# Shaping a minibinder for a bacterial EVE domain-containing protein

The target, a bacterial EVE domain-containing protein: MAARKKASGRRRTVGKRTAKKATRKPARTGGAWDAVFAPRAPGERRYWLVKSEPEVFSFDDLLHIHNKTTHWDGVRNFAARNFMRDGMKLGDRVFFYHSMSEQPSIVGICEVVREGYPDSSALDPASPVYDSKATKESPMWFMVDLRAVAQFTRPVTLAEIKARKELRNMALLRIGRLSVSPVMAEEWQVITQMANTK

The starting minibinder, 81 residues long: MTYRWVRRGDVIVALDLDEGEIFLWNRAGDGRMLRFPYRREGASLADALERLLRRLRRSRSPYARAARESRDELLELARAA

Co-folded model of the target and the binder:
Amino acid sequence: MAARKKASGRRRTVGKRTAKKATRKPARTGGAWDAVFAPRAPGERRYWLVKSEPEVFSFDDLLHIHNKTTHWDGVRNFAARNFMRDGMKLGDRVFFYHSMSEQPSIVGICEVVREGYPDSSALDPASPVYDSKATKESPMWFMVDLRAVAQFTRPVTLAEIKARKELRNMALLRIGRLSVSPVMAEEWQVITQMANTK
Amino acid sequence: MTYRWVRRGDVIVALDLDEGEIFLWNRAGDGRMLRFPYRREGASLADALERLLRRLRRSRSPYARAARESRDELLELARAA
């Protein structure tokens, strides 16, 4: 039921999501990414990607934080929020992508260690990132906790990803503005093989 | 909670004076927050901000542009705290 899923992240926001979710995208309409919300087979792990600008917060910085764990807050895009709130589960694996650098690249892997929970950064009226529509009873925005689990010896660059036909439909390539996106299992396998060559 | 910040378009560069943290936030795209992991024992917020500004010197990102354009204002806010 397409209309239902488009309204799920929007509290009475008129029509905005319906036109943007299935429509702002290339030829892939919702179908491939909607599968990440489907029930899982027992033991099934799913895969994701998160973006960070390394000059502010790098994978190396994450490796030096207590327990190598950080909360992923401040996200204000409904699709990205839905991936964290409804998609990600404990034990899922997440590519850490360095964006906006000379060589944008996937540099490591994180694990989801806390499933979606209310993003407290939206709830403090004194905060510059406060959202007056978010309340404790209806938090609107969500975050997850991610722990670094593996650093690639050789980063997999965006240029290398673009050169692989198997990756042409990857959300990273199709929706440049999303900082939280799904990765299909086949895409995950290709990229991890690329990281392990040489 | 006590915050000081600057805004340049969709980007906020903020000092959380209670937690002693620096974060950057960009509403364009998906509003993702970047927290600069600056606290080493003995470092001031102003020292951390100087380190962040050095790391951002060559970055072309909206975050870096906002921070560089606001350098003097940010340093003044950090030192006044």

The site lies mostly on target loops. In one, the acidic Glu53 and Glu55 sit beside the hydrophobic Val56. Another runs from Trp72 to Asn77 and offers backbone hydrogen bonds as well as the charge of Asp73. A third presents the nonpolar Pro128 and Val129.

The binder has four strands and two helices. Its Tyr3, Trp5, Ile12 and Phe23 gather around target Pro128, its Trp25, Met33 and Arg35 engage target Asp73 and Gly74, and its Leu24 and Leu34 cover target Val56.

All structures and outcomes here come from computational prediction of the interface, not from measurement. Each design is compared with the template, the best design so far. Residues belong to the binder unless marked as the target's.

## Design 1: I12Y, R35N, P37M and L52R

These replacements greatly weaken predicted binding. The variant cannot be placed reliably, so its contacts are unknown. Asn35 lacks the charge that lets Arg35 pair with target Asp73, and Arg52 brings a charge near target Val56. Either could contribute, as could the bulkier Tyr12 beside target Pro128.

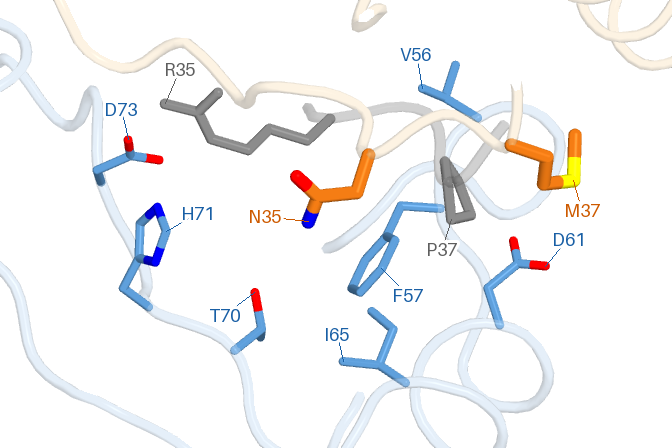
R35N and P37M overlaid on the template's pose near target Asp61 and Asp73, with old side chains gray, new ones orange and target residues blue. Dashes in these pictures mark polar contacts in a single prediction; the text counts only contacts that most of the models share.

## Design 2: L24F, W25Q, M33A and L34F

With this set, predicted binding goes down sharply. Both phenylalanines still meet target Val56, and Phe34 reaches its neighbors too. Gln25 and Ala33 keep their hydrogen bonds, but the former loses target Arg76 and the latter target Gly74 and Val129. Extra contact on one loop apparently cannot offset thinner packing elsewhere.

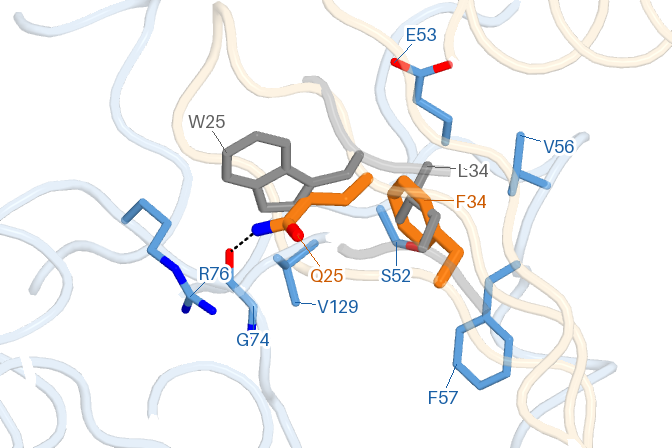
W25Q and L34F with target Glu53, Val56, Gly74, Arg76 and Val129.

## Design 3: A14R and Y63F

This variant is expected to be far less able to bind, and no dependable pose emerges. In the template, Ala14 grazes target Pro128 and Tyr63 rests against target Glu53. A long, charged arginine may disturb the nonpolar cluster around the proline, though its effect cannot be separated from losing the tyrosine hydroxyl.

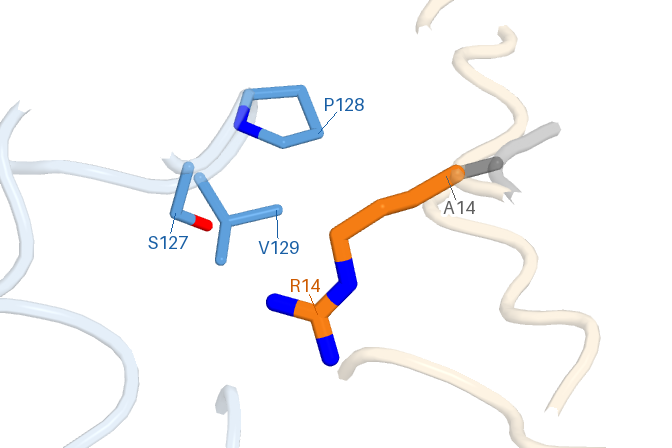
A14R overlaid on the template's pose beside target Ser127, Pro128 and Val129.

## Design 4: I12R and G31F

For predicted binding, this pair is detrimental. Arg12 stays against target Pro128 and adds a hydrogen bond to its backbone. Where Gly31 only brushes target Gly74 and Val75, Phe31 meets target Lys51 and Ser179. These gains do not explain the decline; partly burying a charge or losing glycine's flexibility might.

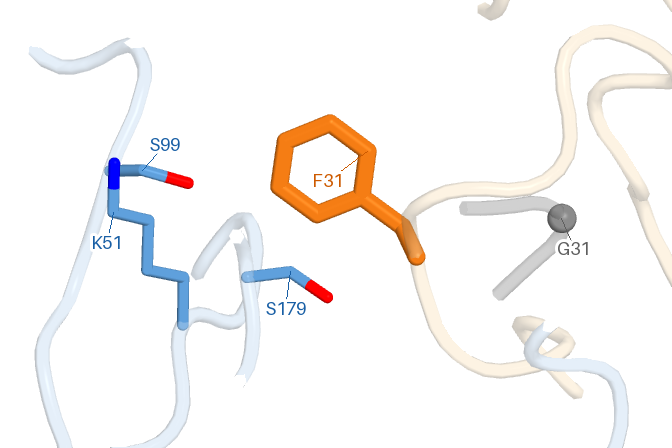
G31F near target Lys51, Ser99 and Ser179, with the old binder overlaid on the new pose.

## Design 5: M33I and A43S

Together these improve predicted binding. Like methionine, Ile33 makes a backbone hydrogen bond with target Asp73 and contacts target Gly74 and Val129. Ser43 has no stable target contact, while Arg32 gains a hydrogen bond to target Thr70. The branched, less flexible isoleucine may steady its loop, although neither replacement is tested alone. This design becomes the template.

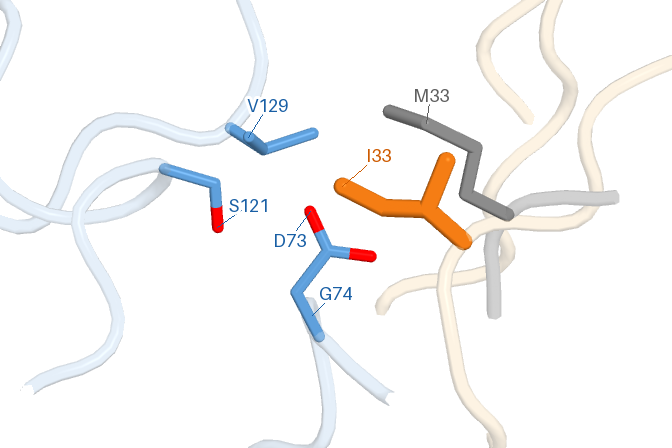
M33I among target Asp73, Gly74, Ser121 and Val129.

## Design 6: L24P, R32Q, S61G and E73L

Here computed binding falls steeply, and the binder's placement is uncertain. Proline removes a backbone hydrogen-bond donor and may distort the strand where Leu24 meets target Val56. Gly61 lacks the hydroxyl that serine offers target Glu53, and Gln32 shortens and neutralizes a side chain lying against target Trp72.

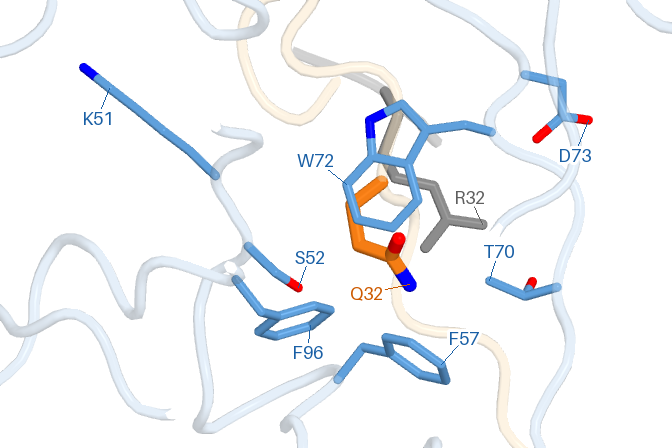
R32Q overlaid on the template's pose near target Thr70, Trp72 and Asp73.

## Design 7: I33V and L52F

The pair is predicted to leave the binder much less able to bind. Val33 keeps the backbone bond to target Asp73 but no longer reaches target Val129. Phe52 only skims target Val56 despite its size. Valine may underfill its space, or the ring may fit poorly on the first helix.

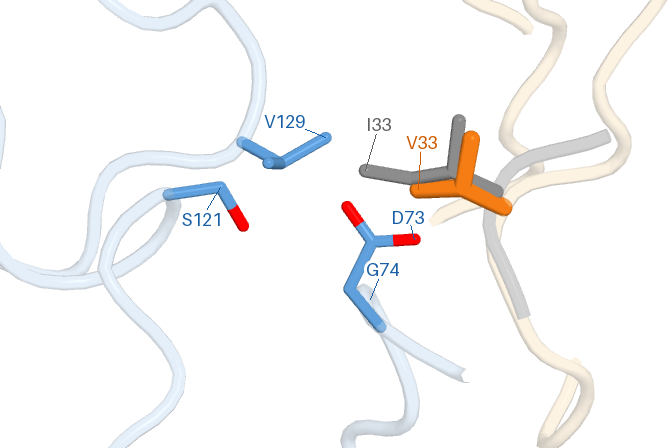
I33V with target Asp73, Gly74, Ser121 and Val129.

## Design 8: R32M and S59A

For modelled binding, these replacements are strongly detrimental. Met32 still lies against target Trp72 but gives up arginine's hydrogen bonds to target Thr70 and the backbone of target His71. Ala59 retains contact with target Glu55. This suggests that position 32 benefits from arginine's charged tip as well as its length.

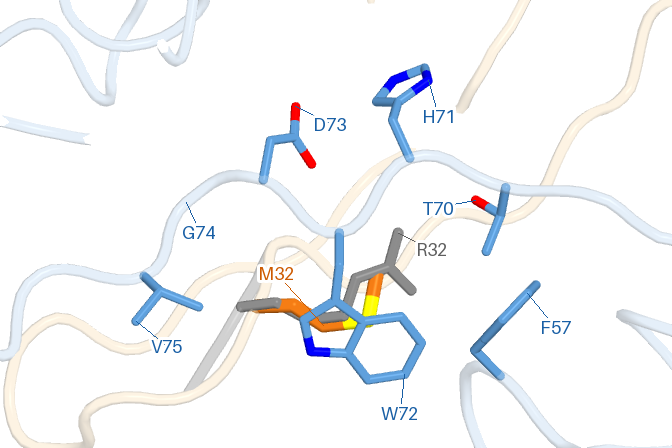
R32M beside target Thr70, His71, Trp72 and Asp73.

## Design 9: R7K and L56N

This pair has essentially no effect on predicted binding. Position 7 makes no lasting target contact with either residue. Asn56 preserves leucine's contact with target Glu55 and adds a hydrogen bond to its backbone, perhaps merely replacing bonds to water. Neither replacement is carried forward.

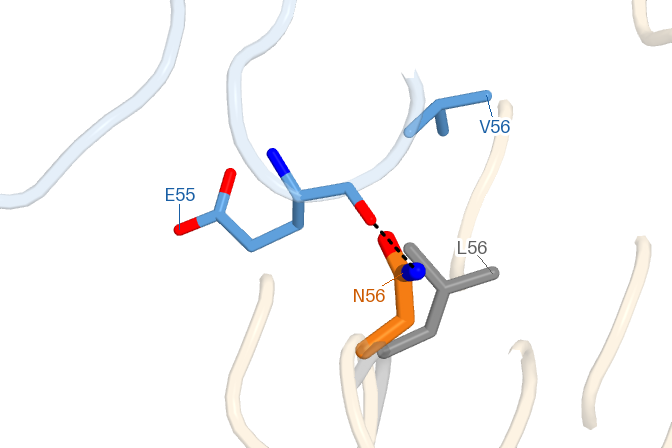
L56N next to target Glu55 and Val56.

## Design 10: W5Y and I33A

With these two, expected binding goes far down. Tyr5 meets target Pro128 as tryptophan does. Ala33 holds the backbone bond but loses its packing against target Asp73, Gly74 and Val129. As in design 2, a methyl group seems too small here, though the smaller ring at position 5 may also matter.

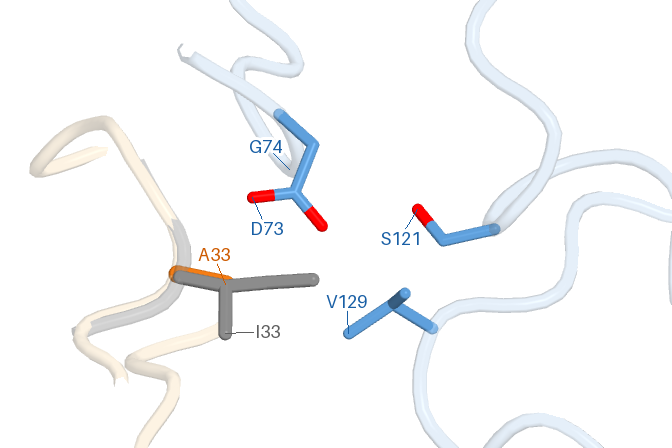
I33A with target Asp73, Gly74, Ser121 and Val129.

## Design 11: T2R, R27N, A48N and Y63E

This variant is predicted to be better able to bind. Positions 2, 27 and 48 make no stable target contact, and Glu63 trades tyrosine's packing against target Glu53 for a normally unfavorable meeting of like charges. Leu52 settles against target Val56, while Ile33 loses target Val129 and Arg32 its bond to target Thr70. The contacts do not explain the improvement. All four replacements enter the template.

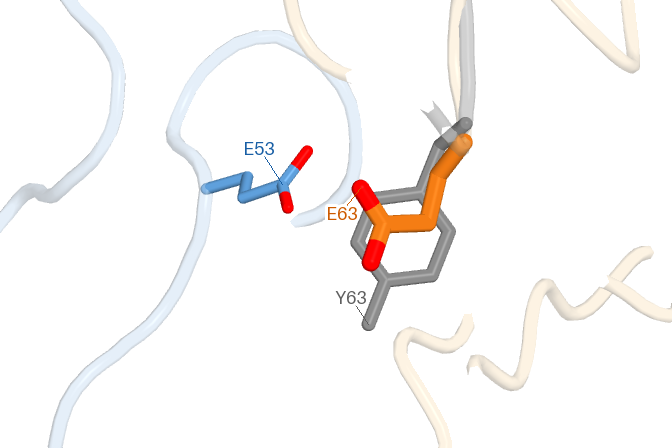
Y63E beside target Glu53.

## Design 12: W25Y and I33A

For predicted binding, this combination is very detrimental. Tyr25 still touches target Arg76 and Val129 but lacks tryptophan's hydrogen bond to the backbone of target Gly74. Ala33 loses its packing, and its backbone bond moves from target Asp73 to Gly74. The smaller side chains appear to let the binder's loop slip along the target.

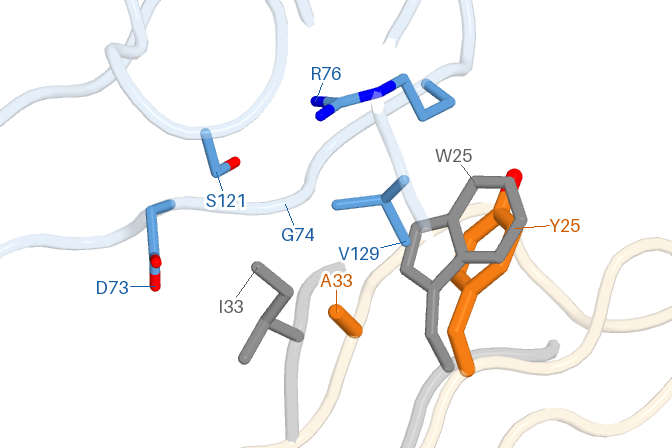
W25Y and I33A with target Asp73, Gly74, Arg76 and Val129.

## Design 13: F23T and I33F

These replacements weaken computed binding severely. Thr23 gives up phenylalanine's contact with target Pro128. Phe33 keeps isoleucine's contacts and extends to target Ser121 and Val129. Thinning the cluster around the proline is a plausible cause, but the ring at position 33 may also be too bulky.

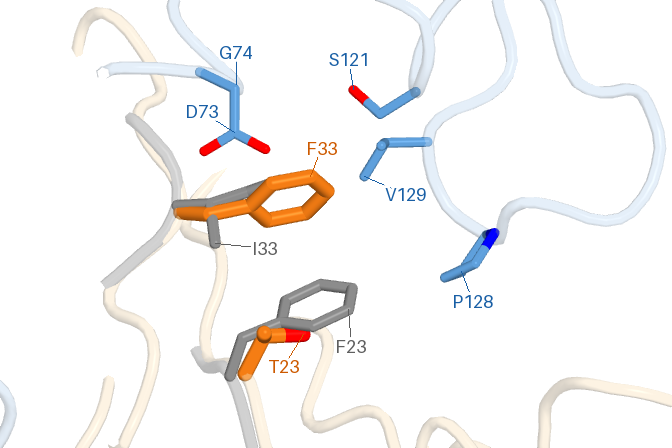
I33F and F23T near target Asp73, Ser121, Pro128 and Val129.

## Design 14: R2S, W25Y, A28D and I33A

Predicted binding drops a long way with this set. Tyr25 and Ala33 repeat the lost and shifted hydrogen bonds of design 12. Ser2 makes no stable contact, whereas Asp28 gains a salt bridge and a hydrogen bond to target Arg177. That new attraction seems insufficient to rescue the loop.

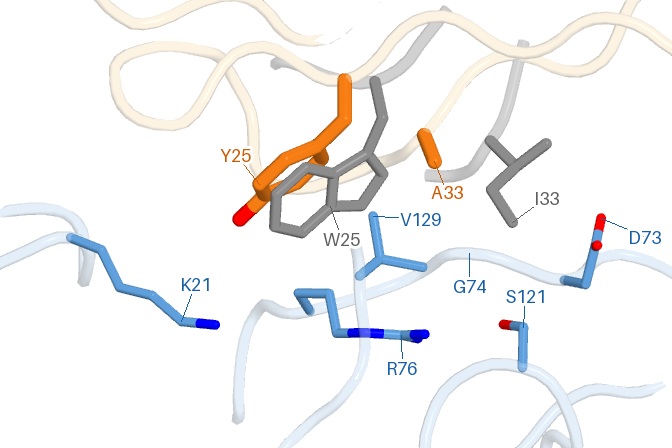
W25Y and I33A among target Asp73, Gly74, Arg76, Ser121 and Val129.

## Design 15: A14G and R35I

The variant is expected to be less able to bind. Ile35 cannot make arginine's salt bridge with target Asp73 and only brushes target Val56 and Phe57. Gly14 loses a faint contact with target Pro128. The missing charge pair is the likelier cause, though glycine can also loosen a strand.

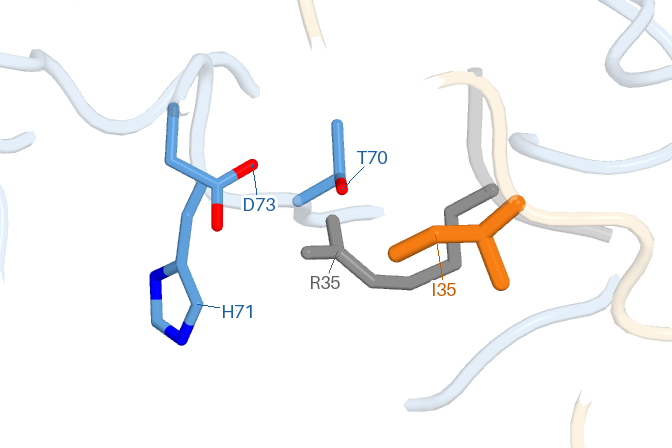
R35I near target Thr70, His71 and Asp73.

## Design 16: Y3F, F36H, L52Q and S61E

For computed binding, this set is highly detrimental, and it yields no trustworthy pose. In the template, Phe36 and Leu52 both meet target Val56, which probably suits their polar replacements less well. Glu61 puts an acid where serine bonds to target Glu53, and Phe3 removes a hydroxyl near target Ser127.

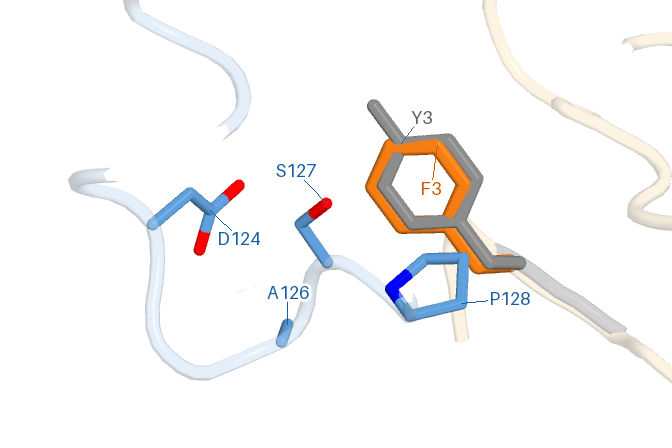
Y3F overlaid on the template's pose near target Asp124, Ala126, Ser127 and Pro128.

## Design 17: L52F and S59D

This pair greatly weakens predicted binding and leaves the pose unresolved. Phe52, also present in design 7, may fit less well than leucine beside target Val56. Ser59 lightly touches target Met100, and an aspartate there could be repelled by target Glu53 and Glu55.

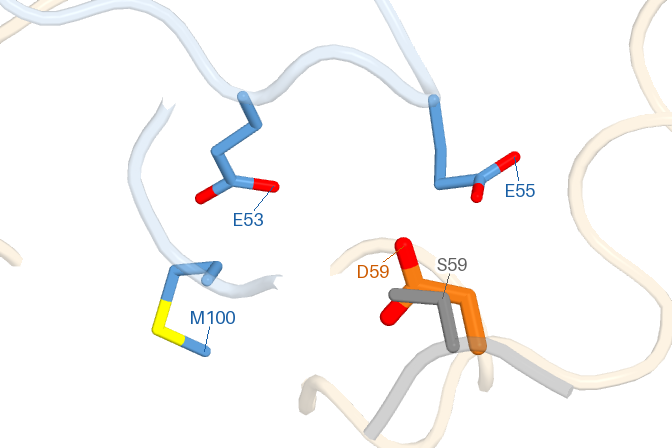
S59D overlaid on the template's pose near target Glu53, Glu55 and Met100.

## Design 18: G20K and S70A

With these replacements, predicted binding goes up. Neither position has a stable target contact before or after. Elsewhere, Arg39 gains contact with target His64 and Pro37 loses target Phe57. The benefit may be indirect, since lysine generally suits a strand better than glycine, and alanine suits a helix better than serine. Both are kept.

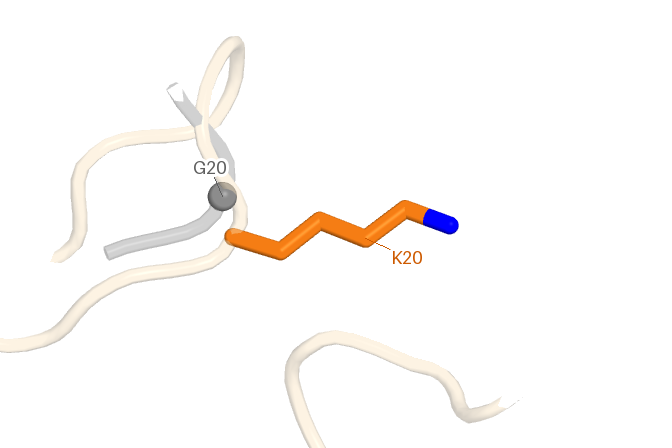
G20K, with no target residue close enough to be drawn.

## What this target wants from a binder

The best design overall is design 18: MRYRWVRRGDVIVALDLDEKEIFLWNNAGDGRILRFPYRREGSSLADNLERLLRRLRRSRSPEARAAREARDELLELARAA

It carries T2R, G20K, R27N, M33I, A43S, A48N, Y63E and S70A, and is predicted to bind far better than the start.

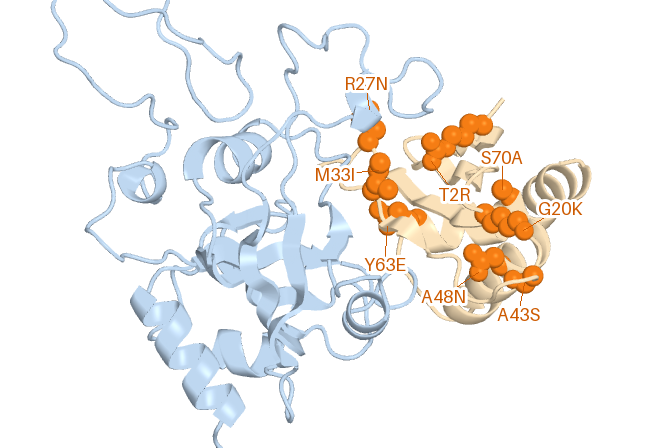
The final complex, with the target pale blue, the binder pale orange and side chains that differ from the start as orange spheres.

The predictions favor two nonpolar clusters: Tyr3, Trp5, Ile12 and Phe23 around target Pro128, and Leu24, Leu34, Phe36 and Leu52 around target Val56. Between them, the backbones of Asp30, Arg32 and Ile33 pair with target Arg76, Gly74 and Asp73. This region appears to prefer tryptophan at 25 for bulk and hydrogen bonding, a medium-sized hydrophobic side chain at 33, and arginines at 32 and 35 facing target Asp73. At the edge, Arg39 and Arg55 form salt bridges with target Asp61, and Ser61 bonds to target Glu53.

The predictions disfavor designs that shrink Trp25 or Phe23, remove the charge at 32 or 35, put alanine, valine or phenylalanine at 33, or make 52 polar or aromatic. Because the replacements come in groups, these preferences remain inferences. Added contacts alone are a poor guide, and every predicted gain includes a replacement outside the contact surface, so the supporting fold deserves attention too.